A phenylalanine sits almost at the end of our target's chain, on a helix that also carries a tryptophan and a tyrosine. Beside it run strands bearing greasy side chains, a glutamate and an arginine. The target is a NUDIX hydrolase from Bacillaceae, possibly just one domain, and the binder is a helical minibinder of 70 residues.

Target: MRSRGSAVLIKNQSVALVKRVYSNHTYYVFPGGGVEKGETLEEATIREALEELNVDIRIERLLITIFYHGTQYFFLASILEGDIAIGKGNEYRDKERKRGTYEPMWIPLNQLPSIDVRPKEVRHYIKQIWRSFI

Starting binder: MDEESKKMLKDVKKLMKEKGFKVELPKNLTTEQLFALKFVLMAVKPKPEEVMEKKNKQLSKMIKKFEKQQ

The predicted pose of the binder on its target:
């Protein structure tokens, strides 16, 4: 698998992230996953948001591309239907991933500097835009 | 301007109207600057009128920073 699509969902001064706990370390990632056969990047991102967050989204624009273990595309998106399922995880979906928990949640944008959000480049980009406003 | 920038500007203006912002946009904003504005406008909460004065000042400050970059 070479390309991944991830969603940046912002709402009410917060961003949707998935909390991960692995080897006694807590970090946060954007919802997303690998492109499957017959999908575009946008279609994969929409599918992963539904699977991981239980929301239907619309892709607004490519925000940033990160080259790390393949190409990772991060799309600014908006929620069309649904609400993030707090306390539900998709940890059973991907047994090939390293062990840990998955917890989708809204994280206030002003908290981004104080938590381990990955990739750091995406956190930095979002933080810079938000800091320009506040 | 190109099609991406035109769509972004339209989205920014729509969001500003929906959320009650009353700030004039300069001409010749770059696509990246328009995107940053769209991002912020998508993120802000709907607020009562009494809070909008502060938000208008915040957006105006952001726009002034963009103008200095040109």
């Amino acid at each position: 698998m070479r390309s991944r699509g991830s969603a940046v969902l912002i709402k009410n001064q917060s961003v949707a992230l998935v909390k991960r706990v692995y080897s006694n370390h807590t970090y946060y990632v954007f919802p997303g996953g690998g492109v499957e056969k017959g999908e575009t990047l946008e279609e994969a991102t929409i599918r992963e948001a539904l699977e991981e967050l239980n929301v239907d989204i619309r892709i607004e624009r490519l925000l940033i591309t990160i080259f790390y273990h393949g190409t990772q595309y991060f799309f600014l998106a908006s929620i069309l239907e649904g609400d993030i399922a707090i306390g539900k995880g998709n940890e059973y979906r991907d047994k090939e991933r390293k062990r840990g928990t998955y917890e989708p949640m809204w994280i206030p944008l002003n908290q981004l500097p104080s938590i381990d959000v990955r990739p750091k480049e995406v956190r930095h980009y979002i933080k810079q835009i938000w800091r320009s406003f506040i | 301007m190109d099609e991406e920038s035109k769509k972004m500007l339209k989205d920014v203006k729509k969001l500003m109207k929906e959320k009650g912002f009353k700030v004039e946009l300069p001409k010749n904003l770059t696509t990246e600057q328009l995107f940053a504005l769209k991002f912020v406008l998508m993120a802000v909460k709907p607020k009562p009128e009494e809070v909008m004065e502060k938000k208008n000042k915040q957006l105006s400050k952001m726009i002034k920073k963009f103008e200095k970059q040109q």

Every structure and outcome here comes from computation, not experiment. Each round swaps binder residues in the parent sequence, the best design so far, and swaps are carried forward only when they improve on it.

We begin in the loop after the binder's second helix, where Val44 rests on the target's Trp130 and Phe133, and Lys45 on its Asn12. Do Val44Ile and Lys45Pro reduce predicted affinity? No, they leave it about as it is. Proline still meets Asn12, while isoleucine keeps only Phe133, a loss that seems tolerable.

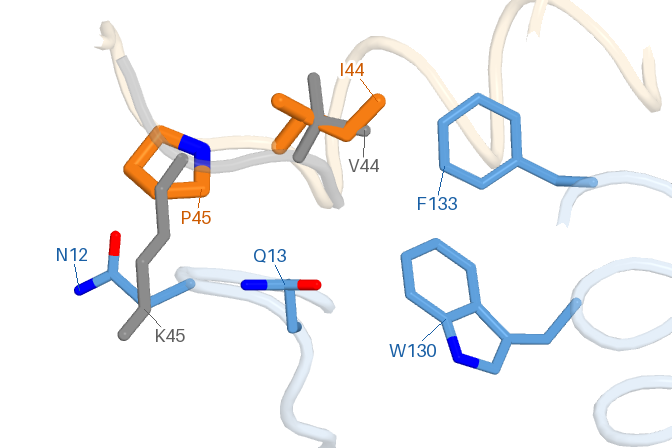
Val44Ile and Lys45Pro near the target's Asn12, Trp130 and Phe133, with old side chains gray, new ones orange and target residues blue. Throughout, dashed lines are the polar contacts of just the one model drawn; the text counts only contacts that most of the models share.

The binder's Glu32 grazes the target's Tyr125, and Gln58, in the third helix, leans on the target's Phe133. After Glu32Gln and Gln58Asn, does modelled binding go down? No, it stays level. Both contacts persist, so neither appears to need that exact side chain.

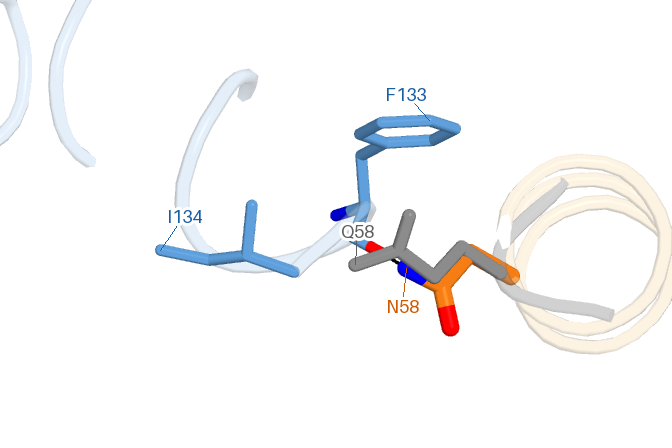
Gln58Asn beside the target's Phe133 and Ile134.

Phe35, in the binder's second helix, lies against the target's Arg61, Leu63, Leu76 and Tyr125. Where does Phe35Leu stand against the parent sequence in predicted binding? Ahead, and we keep it. Leucine touches only Arg61 and Leu63, but the binder's Phe39 now reaches the target's Leu109, and its Met42 reaches Glu60 and Ser78. The smaller side chain may let the helix settle better.

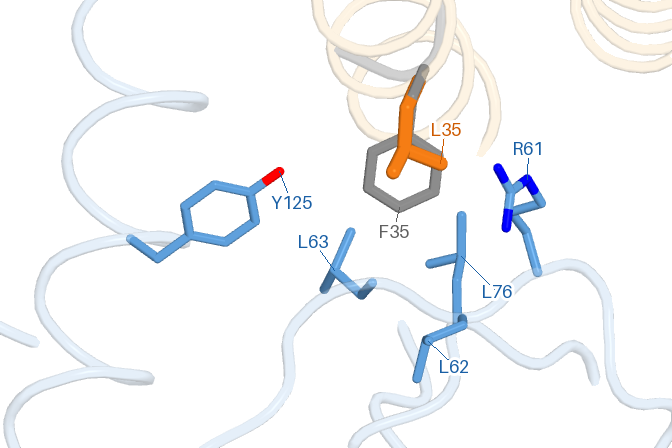
Phe35Leu with the target's Arg61, Leu63, Leu76 and Tyr125.

One turn along, Phe39 sits among the target's Ile10, Leu63, Leu76, Leu109, Ile126 and Ile129. Does Phe39Ala lower the computed affinity? Yes, drastically, and the binder can no longer be placed with confidence. A methyl group presumably leaves this hydrophobic pocket unfilled.

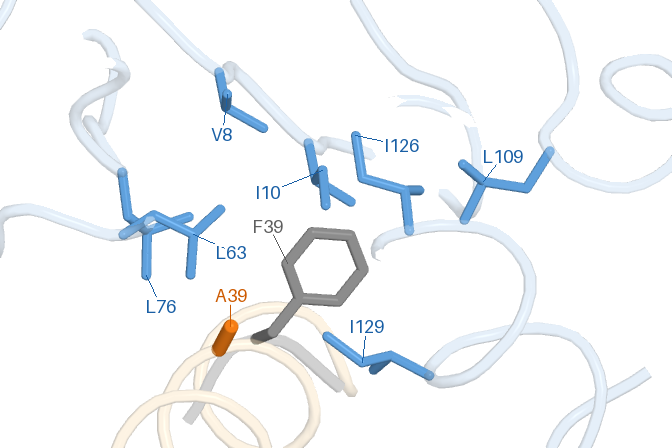
Phe39Ala among the target's Ile10, Leu63, Leu76, Leu109, Ile126 and Ile129.

Asp11, in the binder's first helix, has no stable partner, while Ala36, in the second, touches the target's Ile129. With Asp11Glu and Ala36Lys, does predicted binding fall? No, it rises, and both join the parent sequence. The longer glutamate forms a salt bridge with the target's Arg61, and lysine lies along its Tyr125 and Ile129. Extra reach could be helping at either position.

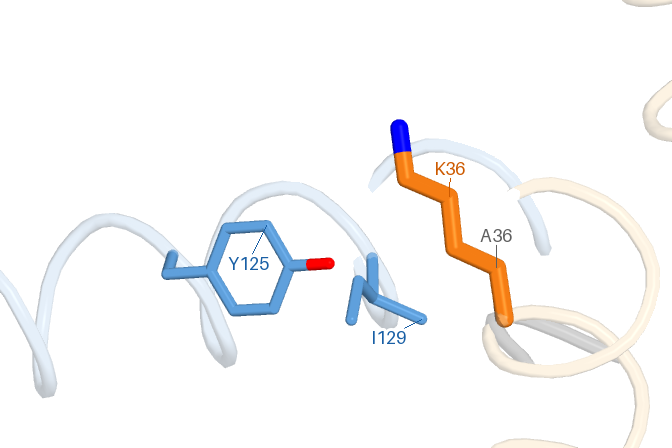
Ala36Lys against the target's Tyr125 and Ile129.

Now take Phe39 in its pocket, and Val44 on the target's Trp130 and Phe133. Where do Phe39Met and Val44Trp put us in modelled binding? Level with the parent sequence. Methionine holds much of the pocket but misses the target's Leu63 and Leu109, while tryptophan adds the target's Gln13. A flexible hydrophobic chain can apparently serve here, though one swap may be offsetting the other.

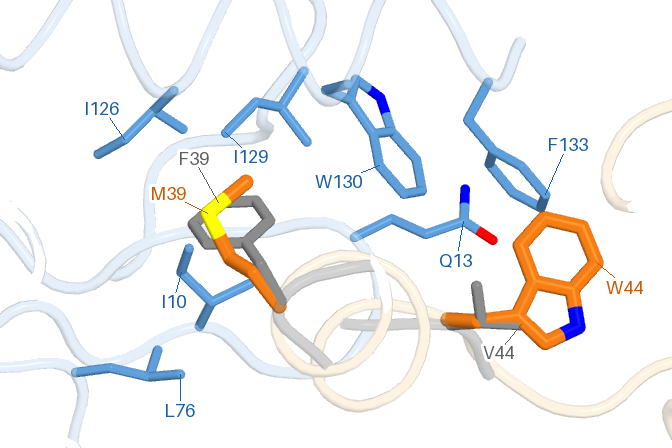
Phe39Met and Val44Trp with the target's Ile10, Gln13, Leu76, Ile126, Trp130 and Phe133.

Suppose we pair Phe39Ala, in the pocket, with Lys55Asp, at a third-helix lysine resting on the target's Phe133. Do they reduce predicted affinity? Yes, severely, leaving no reliable bound arrangement. Phe39Ala did that alone, so we learn little about the aspartate.

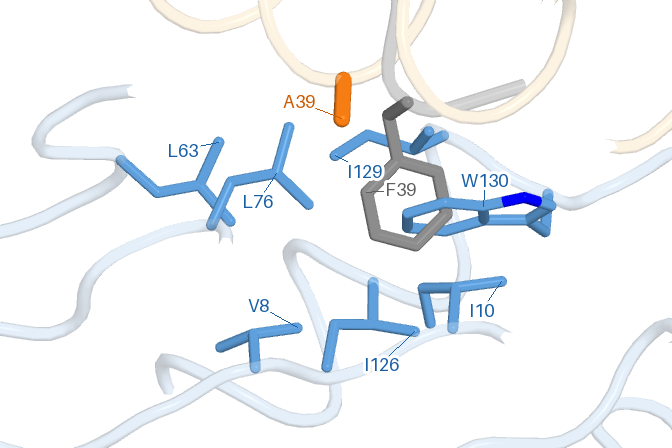
Phe39Ala among the target's Ile10, Leu63, Leu76, Ile126 and Ile129.

The binder's Glu11 pairs with the target's Arg61. After Glu11Trp, does computed binding go down? Yes, it does. Tryptophan merely brushes the target's Glu60, and the salt bridge is gone. This charged edge of the site seems to prefer an opposite charge to bulk.

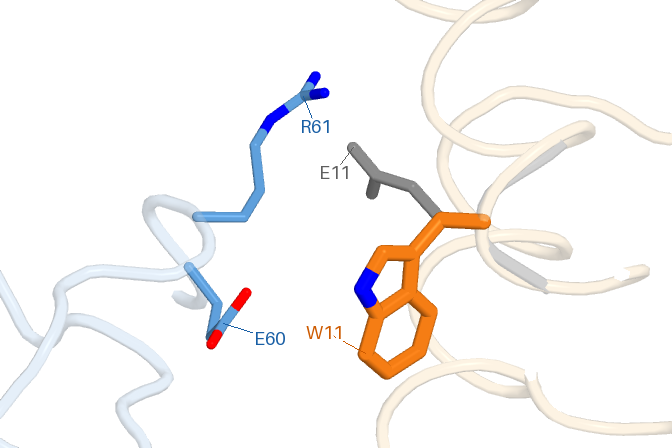
Glu11Trp near the target's Glu60 and Arg61.

Consider that same salt-bridging Glu11, along with Glu32 at the fringe of the target's Tyr125. Where does a variant with Glu11Gln and Glu32Arg stand in predicted binding? Far behind. Neither new residue finds a lasting partner, and the binder's Lys36 leaves Tyr125. The lost bridge probably contributes, as may added positive charge facing a site that carries Arg61, but we cannot divide the blame.

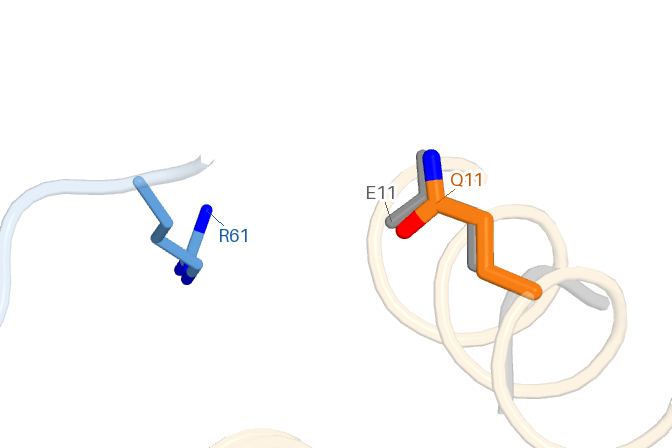
Glu11Gln beside the target's Arg61.

Phe39 fills the pocket, and Gln58 touches the target's Phe133. Do Phe39Tyr and Gln58Val weaken the modelled affinity? Yes, greatly, and no trustworthy pose emerges. The likelier cause is tyrosine's hydroxyl, costly to bury among leucines and isoleucines, although the valine has not been tested alone.

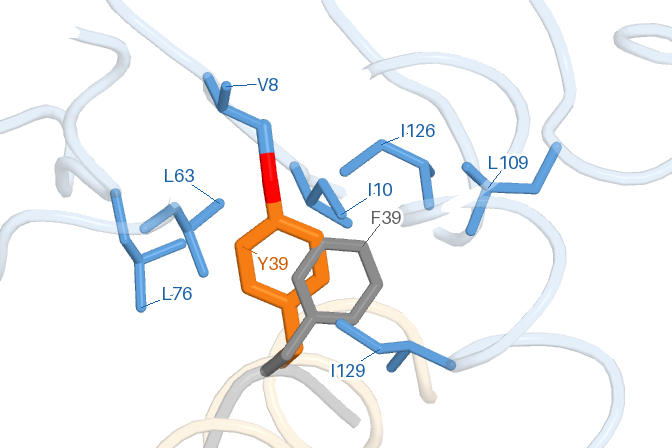
Phe39Tyr surrounded by the target's Ile10, Leu63, Leu76, Leu109, Ile126 and Ile129.

Back at the target's aromatic patch, the binder's Val44 covers Trp130 and Phe133, and its Lys55 meets Phe133. With Val44Leu and Lys55Arg, does predicted binding drop? No, it goes up, and both are kept. Leucine retains both rings, arginine skims the target's Gln13 and Phe133, and the binder's Glu32 gains a hydrogen bond to the target's Tyr125. Leucine may fit the rings better, but isoleucine and tryptophan brought no gain in their pairings, and the credit here cannot be separated.

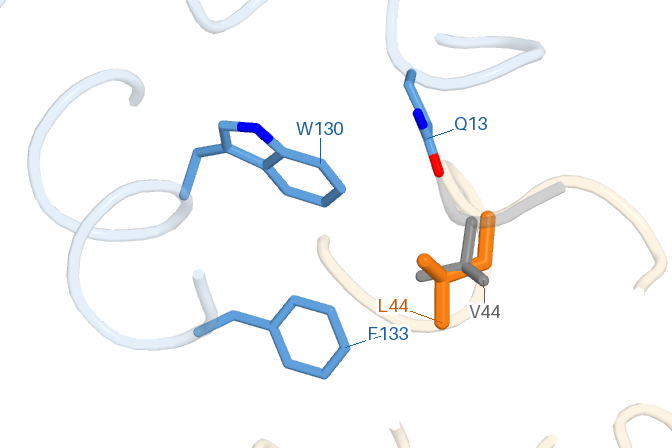
Val44Leu with the target's Gln13, Trp130 and Phe133.

In the binder's loop, Lys45 touches the target's Asn12, and Lys47 has no regular contact. Where do Lys45Ala and Lys47Gly leave the computed binding? Far ahead, so both enter the parent sequence. Alanine still touches Asn12 and glycine has no steady partner, while the new hydrogen bond from Glu32 disappears, as does the touch of the binder's Met62 on the target's Ser132. The contacts do not explain this gain; less positive charge or a more relaxed loop might.

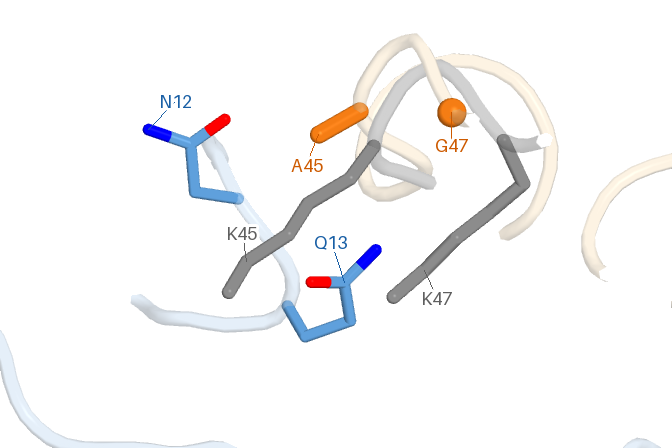
Lys45Ala and Lys47Gly near the target's Asn12 and Gln13.

Late in the binder's second helix, Val40 sits on the target's Trp130 and Phe133. Its neighbour Ala43 touches Trp130 and makes backbone hydrogen bonds with the target's Asn12 and Gln13. Do Val40Thr and Ala43Pro reduce predicted affinity? Yes, sharply, and the model loses any convincing placement. Proline lacks an amide hydrogen and can distort a helix, while threonine brings a hydroxyl to a greasy surface. Either could be responsible.

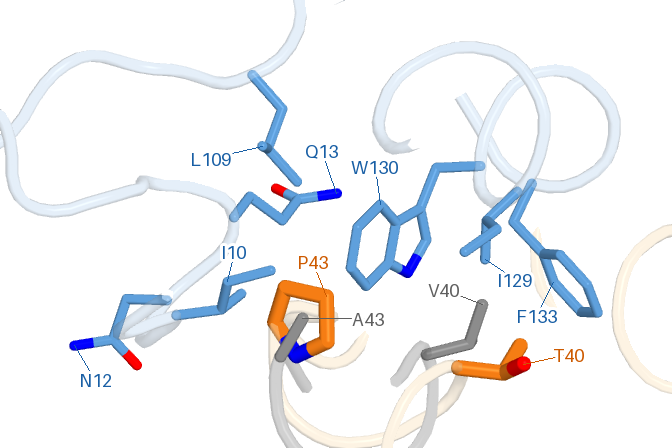
Ala43Pro and Val40Thr with the target's Asn12, Gln13, Trp130 and Phe133.

The binder's Gln58 still leans on the target's Phe133. After Gln58Lys, does expected binding go down? No, it holds steady. Lysine meets the ring just as glutamine and asparagine do, suggesting that the contact is fairly indifferent to the polar tip.

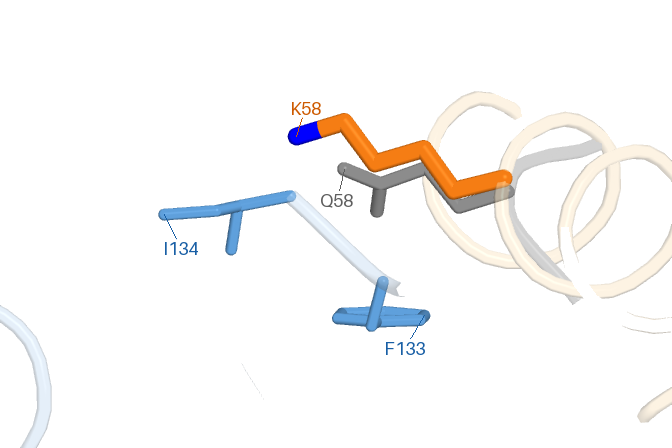
Gln58Lys beside the target's Phe133 and Ile134.

Ala45, in the binder's loop, touches the target's Asn12. Where does Ala45Met stand in predicted binding? Level with the parent sequence. Methionine finds the same partner and nothing more, so smallness here is unlikely to explain the earlier gain in the loop.

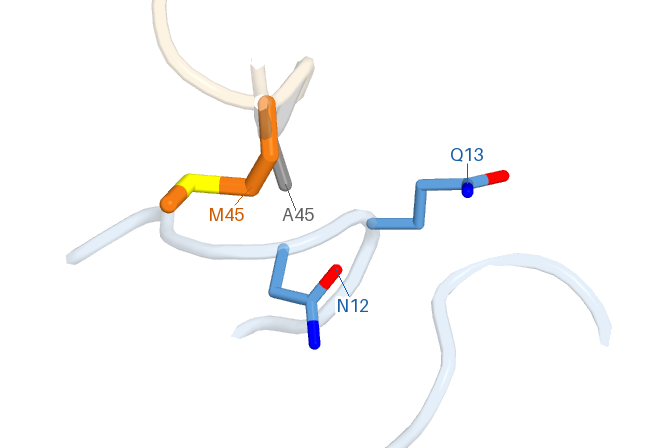
Ala45Met near the target's Asn12 and Gln13.

Val40 covers the target's Trp130 and Phe133, and Leu59, in the binder's third helix, also meets Phe133. Do Val40Leu and Leu59Phe lower the modelled affinity? No, it hardly moves. Phenylalanine keeps Phe133 and leucine adds the target's Ile129, but the binder's Lys36 and Ala43 come away from Tyr125 and Trp130, respectively. The extra bulk seems only to trade contacts.

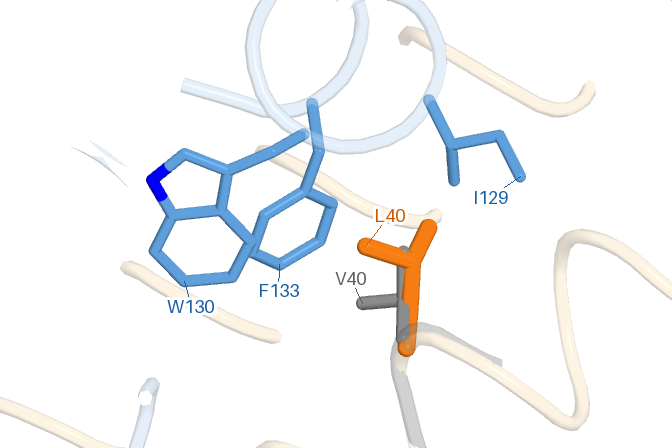
Val40Leu against the target's Ile129, Trp130 and Phe133.

And with Leu59Thr, at that same leucine resting on the target's Phe133, does predicted binding fall? No, it stays level. Threonine scarcely reaches the ring, so this contact probably contributes little.

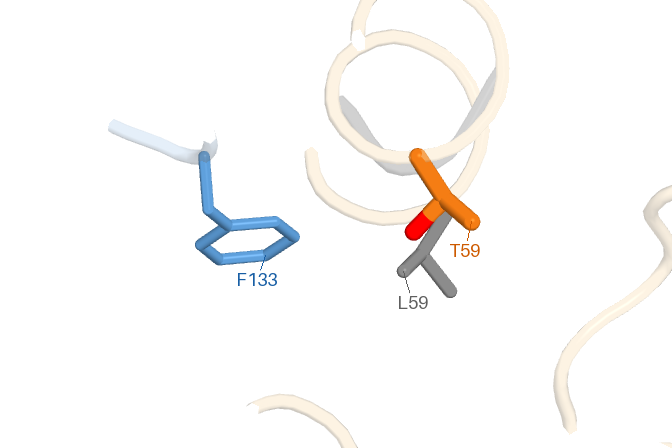
Leu59Thr beside the target's Phe133.

The best design overall therefore carries Asp11Glu, Phe35Leu, Ala36Lys, Val44Leu, Lys45Ala, Lys47Gly and Lys55Arg. Its modelled interface is confident, and its predicted binding is far better than at the start.

Final binder: MDEESKKMLKEVKKLMKEKGFKVELPKNLTTEQLLKLKFVLMALAPGPEEVMEKRNKQLSKMIKKFEKQQ

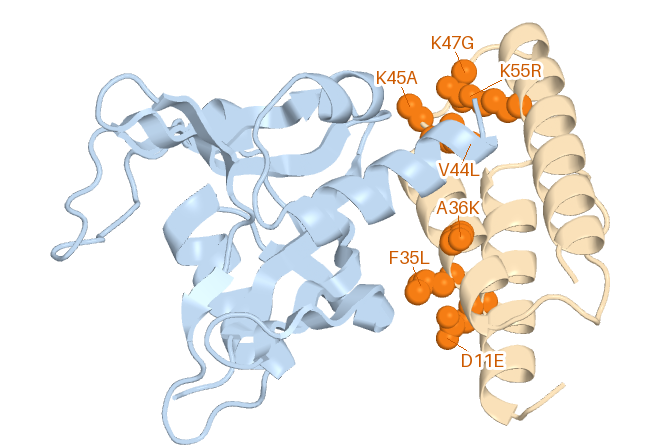
The final complex, with the target pale blue, the binder pale orange and side chains that differ from the start as orange spheres.

So what does this target want? The predictions favor, above all, a large nonpolar side chain at binder position 39, filling the pocket between the target's strands and helix. Phenylalanine serves, and methionine may. Nearby they favor leucine over phenylalanine at 35, and glutamate at 11 to pair with the target's Arg61. The best model also has hydrophobic residues at 40 and 44 over the target's Trp130 and Phe133, and alanine at 43 with its backbone free to bond to the target's Asn12 and Gln13.

Lysine at 36, arginine at 55 and the removal of lysines from 45 and 47 are favored too, though each only as part of a pair. Binder positions 58 and 59 look fairly forgiving. The predictions argue against alanine at 39 and against giving up the acid at 11. With less certainty, since they came in pairs, they also warn against tyrosine at 39, arginine at 32, threonine at 40 and proline at 43.